# Designing a minibinder for a fungal N-terminal domain-containing protein

The target is a fungal N-terminal domain-containing protein from Herpotrichiellaceae.

Target sequence: MDLLLREEAGRAQDISEILNAVRNNDLDHEQDITLAITGLNGLSWALRELNRQIDAVNGRLRKTFANDLKLLQHSVAFTLQDVWTILGRLPRVAIAADYQDAWKELVRYCTNMGKQTLDMRLKTYELFACSLCKVLQR

Starting binder: MEEVREKAKETLKEILDRWEEELEEADDEDDEELAELARDIVEDIIENGSVKTLIDLVEDLKED

Predicted starting complex, target first:
Amino acid sequence: MDLLLREEAGRAQDISEILNAVRNNDLDHEQDITLAITGLNGLSWALRELNRQIDAVNGRLRKTFANDLKLLQHSVAFTLQDVWTILGRLPRVAIAADYQDAWKELVRYCTNMGKQTLDMRLKTYELFACSLCKVLQR
Amino acid sequence: MEEVREKAKETLKEILDRWEEELEEADDEDDEELAELARDIVEDIIENGSVKTLIDLVEDLKED
């Protein structure tokens, strides 16, 4: 079983810290950026909690749950990597316009995925991780 | 590589169908919630995931 859940939780937290800087430089979208930050922090917490619960069952994981974990891990990884790539376009010495362009690209990324915003996708991952925790505790 | 992407999507849909059948036989509300969320996540990764992401996931799932 892959233990990358802690790594993805850390990456979600790192992205939320970058988005704090974006929010400070894009006050017109402050509320929407806050939703994304909250989603990343909630996901980070849920992934750490799930990882702790998987460690607690120590090899008693049923094959059905293994597939759920693989789905969650790959889905979180592709989303966080896409977000990381977009935010990685920020120059080392960024001005407000650079941050505003980064947020615009994130919005475009989510809009191109139909009706889901980033915070909605992140919430789905968090709920799935929490649902797995419930099932594992039985 | 649209053809490869379409094959990966078909494989994921078949795996999801088998997966949902296993979960639907459970009558626990927690199992039903898990299945609904899994379906939403699979639909998202099929629609929005890269070809590499889909292939990697399919290969991981087949190793069971």
């Amino acid at each position: 079983m892959d233990l990358l859940l802690r790594e993805e939780a850390g990456r979600a937290q790192d992205i939320s810290e970058i988005l704090n800087a974006v929010r400070n430089n894009d006050l017109d979208h402050e509320q929407d950026i806050t939703l994304a930050i909250t989603g990343l922090n909630g996901l980070s917490w849920a992934l750490r909690e799930l990882n702790r619960q998987i460690d607690a069952v120590n090899g008693r994981l049923r094959k059905t749950f293994a597939n759920d974990l693989k789905l969650l891990q790959h889905s979180v990884a592709f989303t966080l990597q896409d977000v990381w790539t977009i935010l990685g376009r920020l120059p080392r010495v960024a001005i407000a316009a650079d941050y505003q362009d980064a947020w615009k690209e994130l919005v475009r990324y989510c809009t191109n995925m139909g009706k889901q915003t980033l915070d909605m996708r992140l919430k789905t991952y968090e709920l799935f991780a929490c649902s797995l925790c419930k099932v594992l505790q039985r | 590589m649209e053809e490869v992407r379409e094959k990966a999507k078909e494989t994921l849909k078949e795996i999801l169908d088998r997966w949902e059948e296993e979960l639907e036989e459970a009558d626990d509300e927690d199992d039903e919630e898990l299945a609904e969320l899994a379906r939403d996540i699979v639909e998202d990764i099929i629609e929005n995931g890269s070809v590499k992401t889909l292939i990697d996931l399919v290969e991981d799932l087949k190793e069971d």

Every structure and binding effect described here is a computed prediction, not an experimental measurement.

## 1. Ala38Glu

Ala38, in the binder's second helix, rests on target Phe128. Does Ala38Glu make a better or a worse binder?

Prediction: Neither; it stays comparable. Glutamate still touches Phe128 but brings its negative charge near target Asp68, perhaps offsetting a new hydrogen bond from binder Asp44 to target Tyr125. The starting design remains the parent sequence.

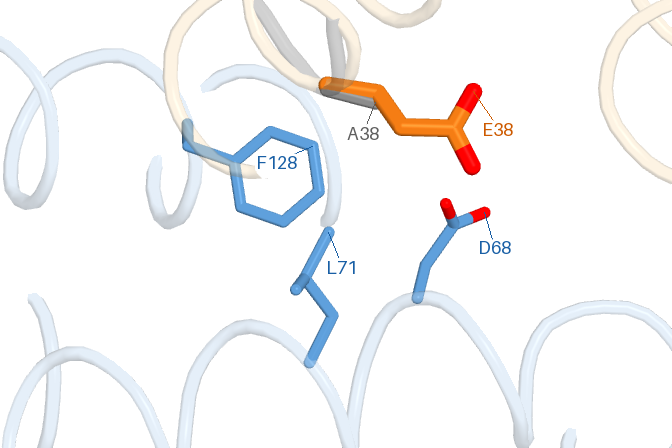
Ala38Glu beside target Asp68, Leu71 and Phe128, with the old side chain gray, the new one orange and target residues blue. These views use one predicted model apiece and draw its polar contacts as dashes; the discussion ignores those that don't recur across predictions.

## 2. Asp28Glu/Leu34Ile/Ile41Ala/Ile45Glu

Loop residue Asp28 pairs with target Arg138. In helix 2, Leu34 and Ile41 pack around target Phe128, and Ile45 meets target His74 and Phe78. What do these changes do to complex formation?

Prediction: It is strongly disfavoured. No reliable pose emerges. Lost hydrophobic packing is a plausible cause, but no single change can be blamed.

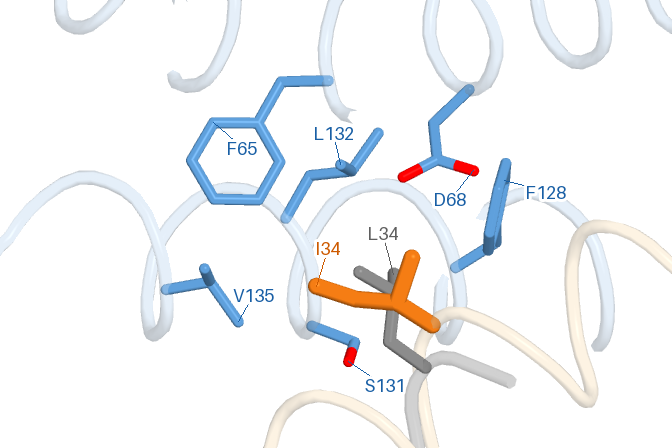
Leu34Ile, laid onto the parent's pose, near target Phe65, Phe128 and Leu132.

## 3. Ile41Tyr

Ile41 sits among target Leu71, Thr124, Tyr125 and Phe128. Does Ile41Tyr disrupt association?

Prediction: Yes, severely. Tyrosine keeps those neighbours and hydrogen-bonds to target Ser75, but the binder shifts and its Trp19 loses its packing. The ring seems too large to fit without displacing the binder.

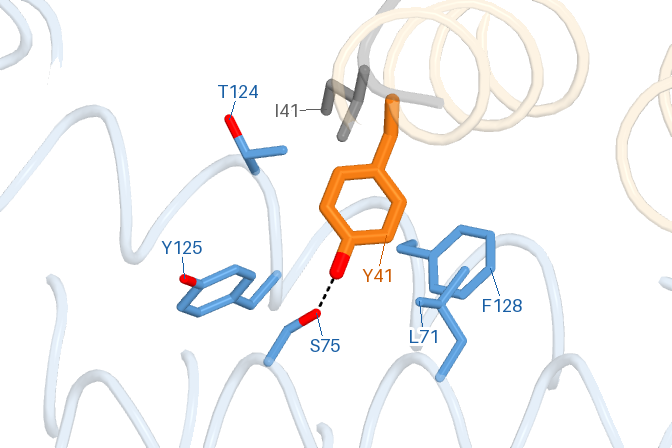
Ile41Tyr among target Leu71, Ser75, Tyr125 and Phe128, with the old binder laid onto the new pose.

## 4. Leu61Gln

Leu61, in helix 3, lies against target Asn67 and Lys70. Is binding lost with Leu61Gln?

Prediction: Yes, binding declines. Glutamine hydrogen-bonds to the Asn67 backbone but leaves Lys70, and binder Trp19 and Ile45 also lose contacts. The polar bond apparently cannot replace leucine's packing.

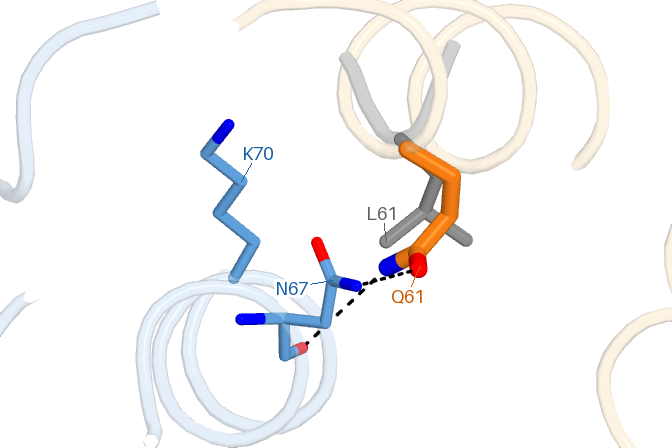
Leu61Gln beside target Asn67 and Lys70.

## 5. Leu61Asp

The parent sequence still has Leu61 against target Asn67 and Lys70. Does Leu61Asp reduce binding?

Prediction: Yes, sharply, and no dependable pose is found. Aspartate could in principle pair with lysine, but together with the glutamine result this suggests a need for a nonpolar side chain.

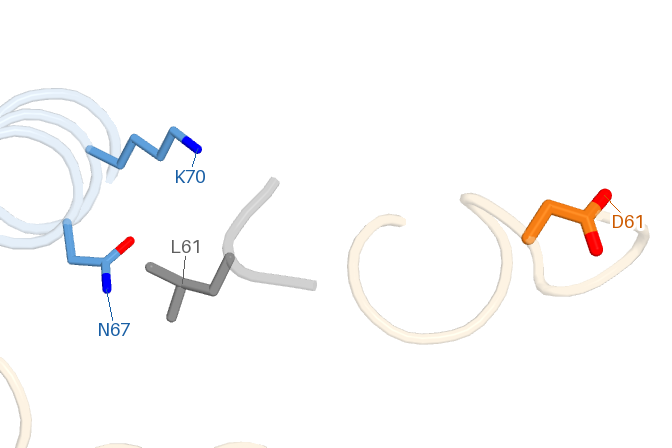
Leu61Asp, laid onto the parent's pose, beside target Asn67 and Lys70.

## 6. Ala38Tyr/Asp44Tyr/Leu61Asp/Asp64Arg

Ala38 touches target Phe128, Asp44 pairs with target Arg121, and Leu61 and terminal Asp64 both meet target Asn67. Do these changes leave binding intact?

Prediction: No, they greatly impair it. The complex has no trustworthy pose. Leu61Asp did as much alone, so we learn little about the others.

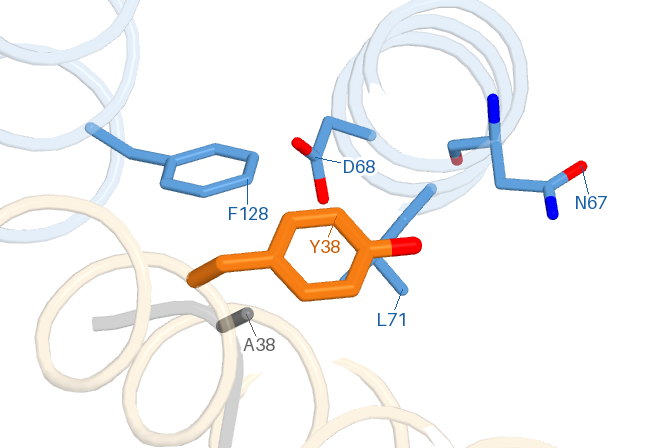
Ala38Tyr, laid onto the parent's pose, near target Asp68, Leu71 and Phe128.

## 7. Asp31Tyr/Ile41Phe/Asp44His/Asp64Thr

Asp31 and Asp44 form salt bridges with target Arg138 and Arg121, Ile41 packs by target Phe128, and Asp64 hydrogen-bonds to target Asn67. Would you expect a better or a worse binder?

Prediction: A much worse binder. Both salt bridges vanish and the pose moves. Phe41 reaches target Ser75, His44 meets target Thr124, and the binder's Thr64 bonds to target Lys70. The shift recalls Ile41Tyr, though the ring's role is not isolated here.

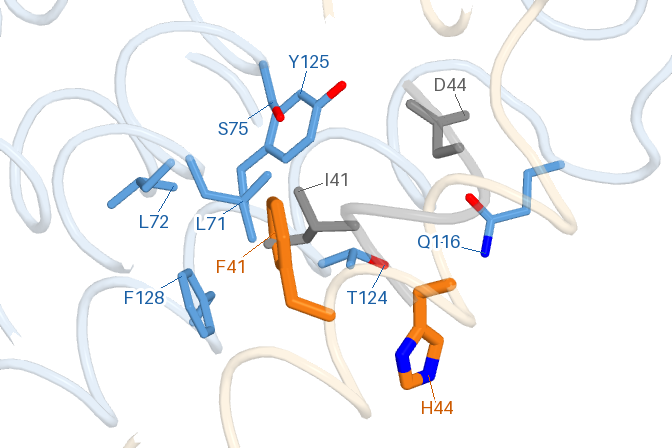
Ile41Phe and Asp44His near target Leu71, Ser75, Thr124, Tyr125 and Phe128.

## 8. Asp28Trp

Asp28 forms a salt bridge from its loop to target Arg138. How does Asp28Trp affect complex formation?

Prediction: It is heavily disfavoured. No convincing pose remains to inspect. The charge pair may be an important anchor, or tryptophan may disturb the loop.

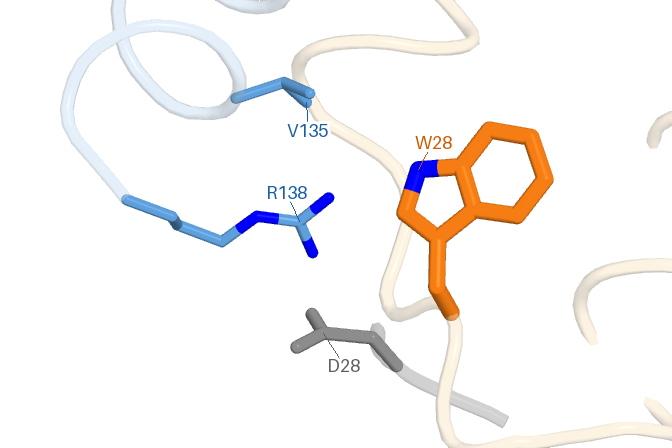
Asp28Trp, laid onto the parent's pose, near target Val135 and Arg138.

## 9. Asn48Phe

Asn48, late in helix 2, touches target Phe78 and Met113. Does Asn48Phe disrupt association?

Prediction: No, association is essentially unaffected. The ring keeps both contacts and adds target Asn112. This edge of the site seems to tolerate bulk without rewarding it, and the parent sequence stays.

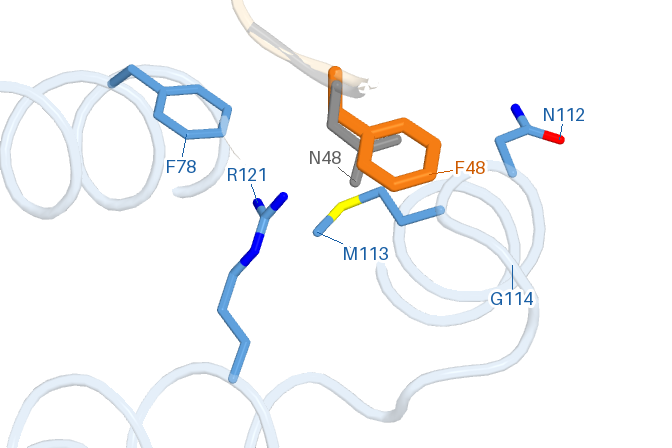
Asn48Phe beside target Phe78, Asn112 and Met113.

## 10. Val42Thr

Val42, in helix 2, packs against target Leu71. Is binding lost with Val42Thr?

Prediction: No, it is strengthened. Threonine only grazes Leu71. Binder Asp60 gains packing on target His74, while binder Trp19 leaves target Asn67. These contacts do not clearly explain the gain. This candidate becomes the parent sequence.

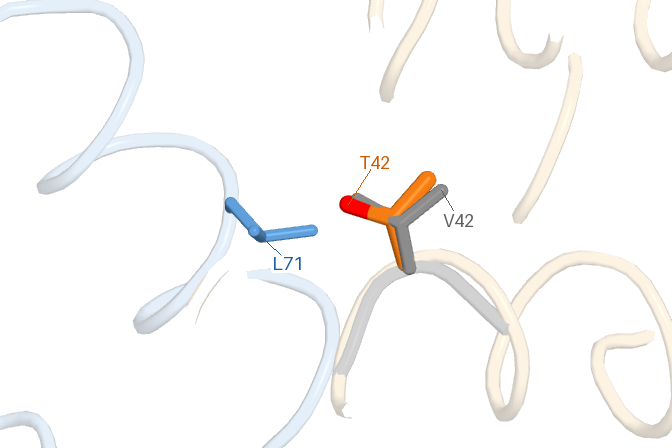
Val42Thr beside target Leu71.

## 11. Trp19Tyr

Trp19, in helix 1, now packs only on target Leu71. Does Trp19Tyr reduce binding?

Prediction: No, it increases it. Tyrosine keeps Leu71 and both packs against and hydrogen-bonds to target Asp68. A smaller ring tipped with a hydroxyl probably suits this boundary between nonpolar and acidic surface. The change is carried forward.

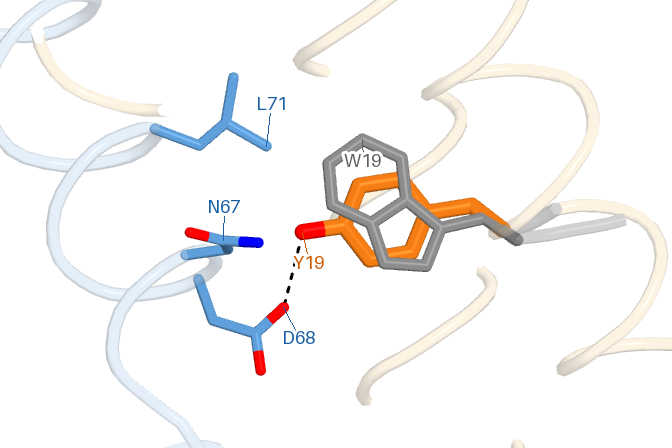
Trp19Tyr beside target Asn67, Asp68 and Leu71.

## 12. Asp44Phe

Asp44, in helix 2, forms a salt bridge with target Arg121. Does Asp44Phe leave binding intact?

Prediction: Yes, essentially untouched. Phenylalanine packs on target Phe78, Met113 and Arg121, while binder Ile45 and Asn48 lose hold of Phe78. Gains and losses appear to cancel, and the parent sequence keeps Asp44.

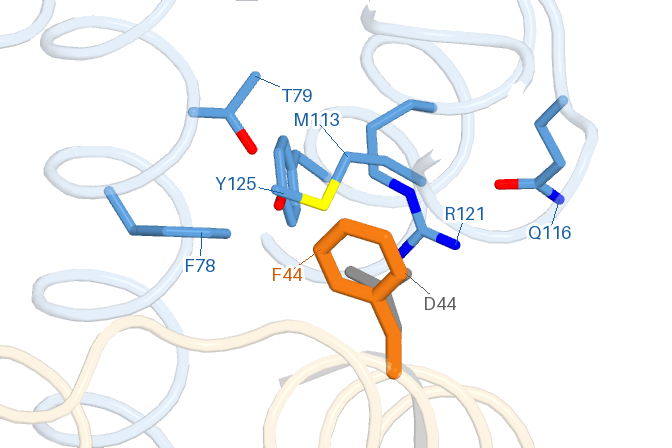
Asp44Phe among target Phe78, Met113 and Arg121.

## 13. Glu22Arg/Ala38Gly/Asp44Phe/Glu63Lys

Glu22, in helix 1, has no lasting target contact. Ala38 touches target Phe128, Asp44 pairs with target Arg121, and Glu63, in the tail, brushes target Lys70. Is the resulting binder better or worse?

Prediction: A better binder. Arg22 forms a salt bridge with target Asp68, and Lys63 makes a backbone hydrogen bond with Lys70. Gly38 hardly meets the target, and Phe44 packs as in the previous candidate. The new charge pair may help, but its share is unknown. Asp44Phe alone was neutral, so the gain probably needs at least one companion change. All four enter the parent sequence.

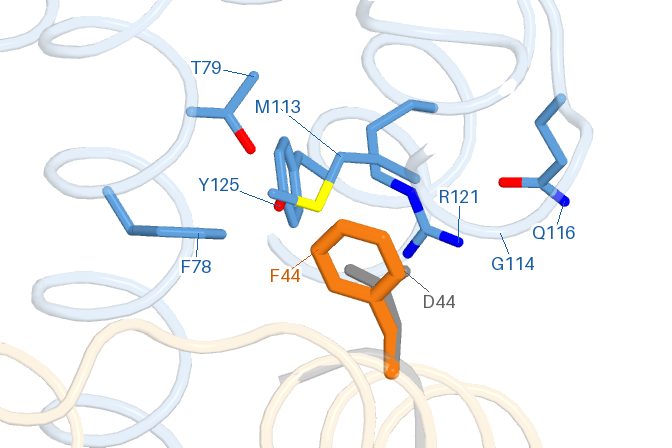
Asp44Phe in this combination, near target Phe78, Met113 and Arg121.

## 14. Phe44Leu

Phe44 lies on target Phe78, Met113 and Arg121. What happens to complex formation with Phe44Leu?

Prediction: It is about the same. Leucine keeps Phe78 and Arg121 but loses Met113, while binder Ile45 and Asn48 regain contacts. An aromatic ring seems unnecessary here, though the parent sequence retains it.

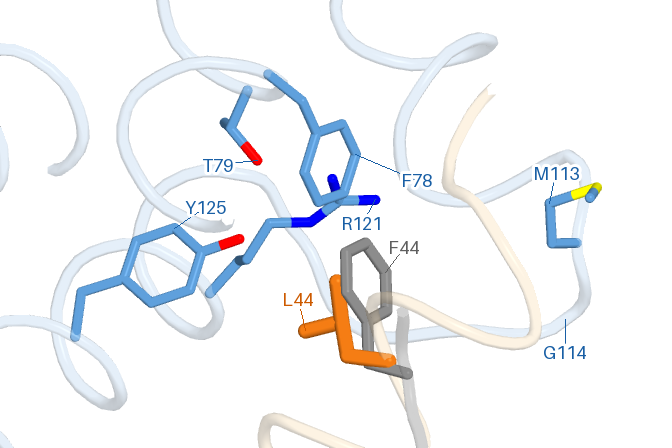
Phe44Leu among target Phe78, Met113 and Arg121.

## 15. Gly38Tyr

Gly38 only skims target Leu71 and Phe128. Does Gly38Tyr disrupt association?

Prediction: Yes, association is weakened. Tyrosine packs on both and on target Asp68, but binder Tyr19 loses Leu71. The ring may crowd its neighbour in a way that flexible glutamate did not. Gly38 stays.

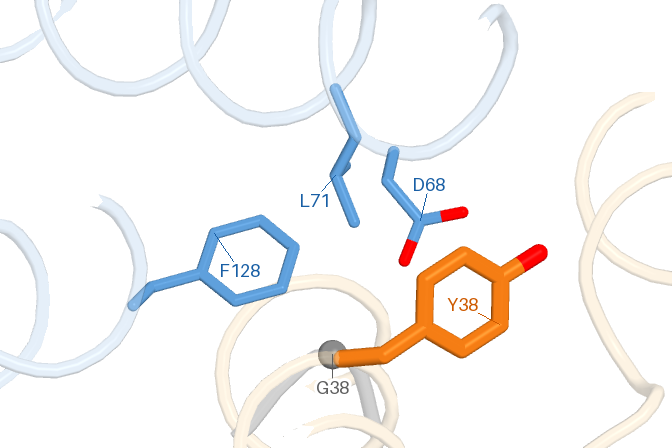
Gly38Tyr beside target Asp68, Leu71 and Phe128.

## 16. Leu34Trp

Leu34 nestles among target Phe65, Phe128, Ser131, Leu132 and Val135, with a backbone hydrogen bond to Ser131. Is binding lost with Leu34Trp?

Prediction: Yes, binding declines. Tryptophan keeps the hydrophobic partners and reaches target Asp68, but loses Ser131. Binder Glu33 also loses its salt bridge to target Lys134. The bulk probably pries this end of helix 2 away, and Leu34 is retained.

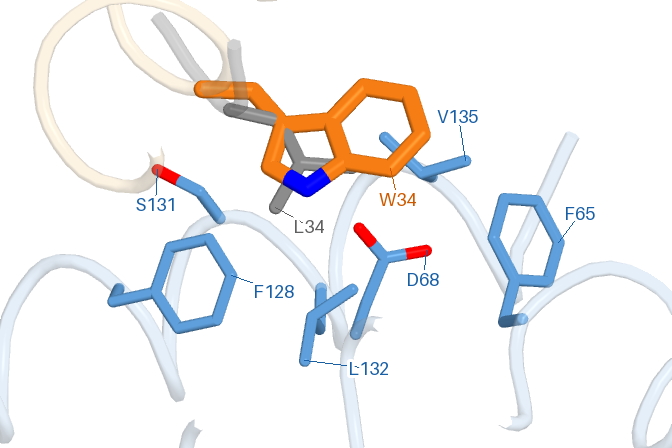
Leu34Trp among target Phe65, Phe128, Ser131, Leu132 and Val135.

## What the predictions favor

The best design is candidate 13, carrying Trp19Tyr/Glu22Arg/Ala38Gly/Val42Thr/Asp44Phe/Glu63Lys. It is predicted to bind far better than the starting design, with a confidently modelled interface.

Final sequence: MEEVREKAKETLKEILDRYEERLEEADDEDDEELAELGRDITEFIIENGSVKTLIDLVEDLKKD

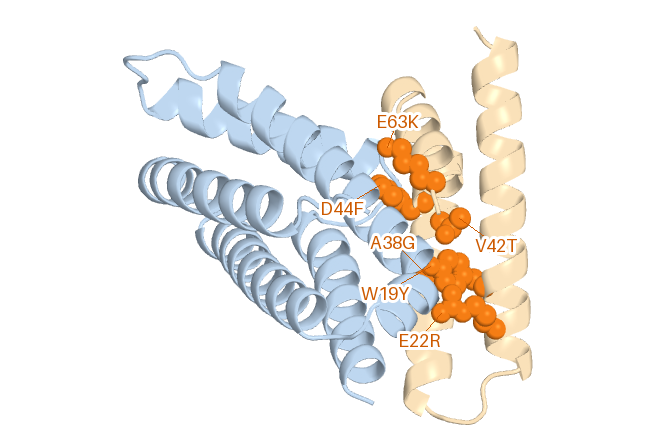
The final complex, with the target pale blue, the binder pale orange and side chains that differ from the start as orange spheres.

The predictions favor medium-sized aliphatic side chains at the centre: binder Leu34 and Ile41 on the hydrophobic surface around target Phe128, supported by Leu37. In helix 3, binder Leu57 and Leu61 cover the target's stretch from Asn67 to His74.

Around that core, they favor complementary polar groups. Binder Tyr19 and Arg22 engage target Asp68, while binder Asp28, Asp31 and Glu33 face target Arg138 and Lys134. Threonine is preferred to valine at binder position 42, for unclear reasons, and positions 44 and 48 accept either polar or hydrophobic residues.

The changes to avoid are large rings at binder positions 28, 34, 38 and 41, and polar replacements for Leu61. On this target, an added contact often brings no predicted gain when neighbouring residues lose theirs.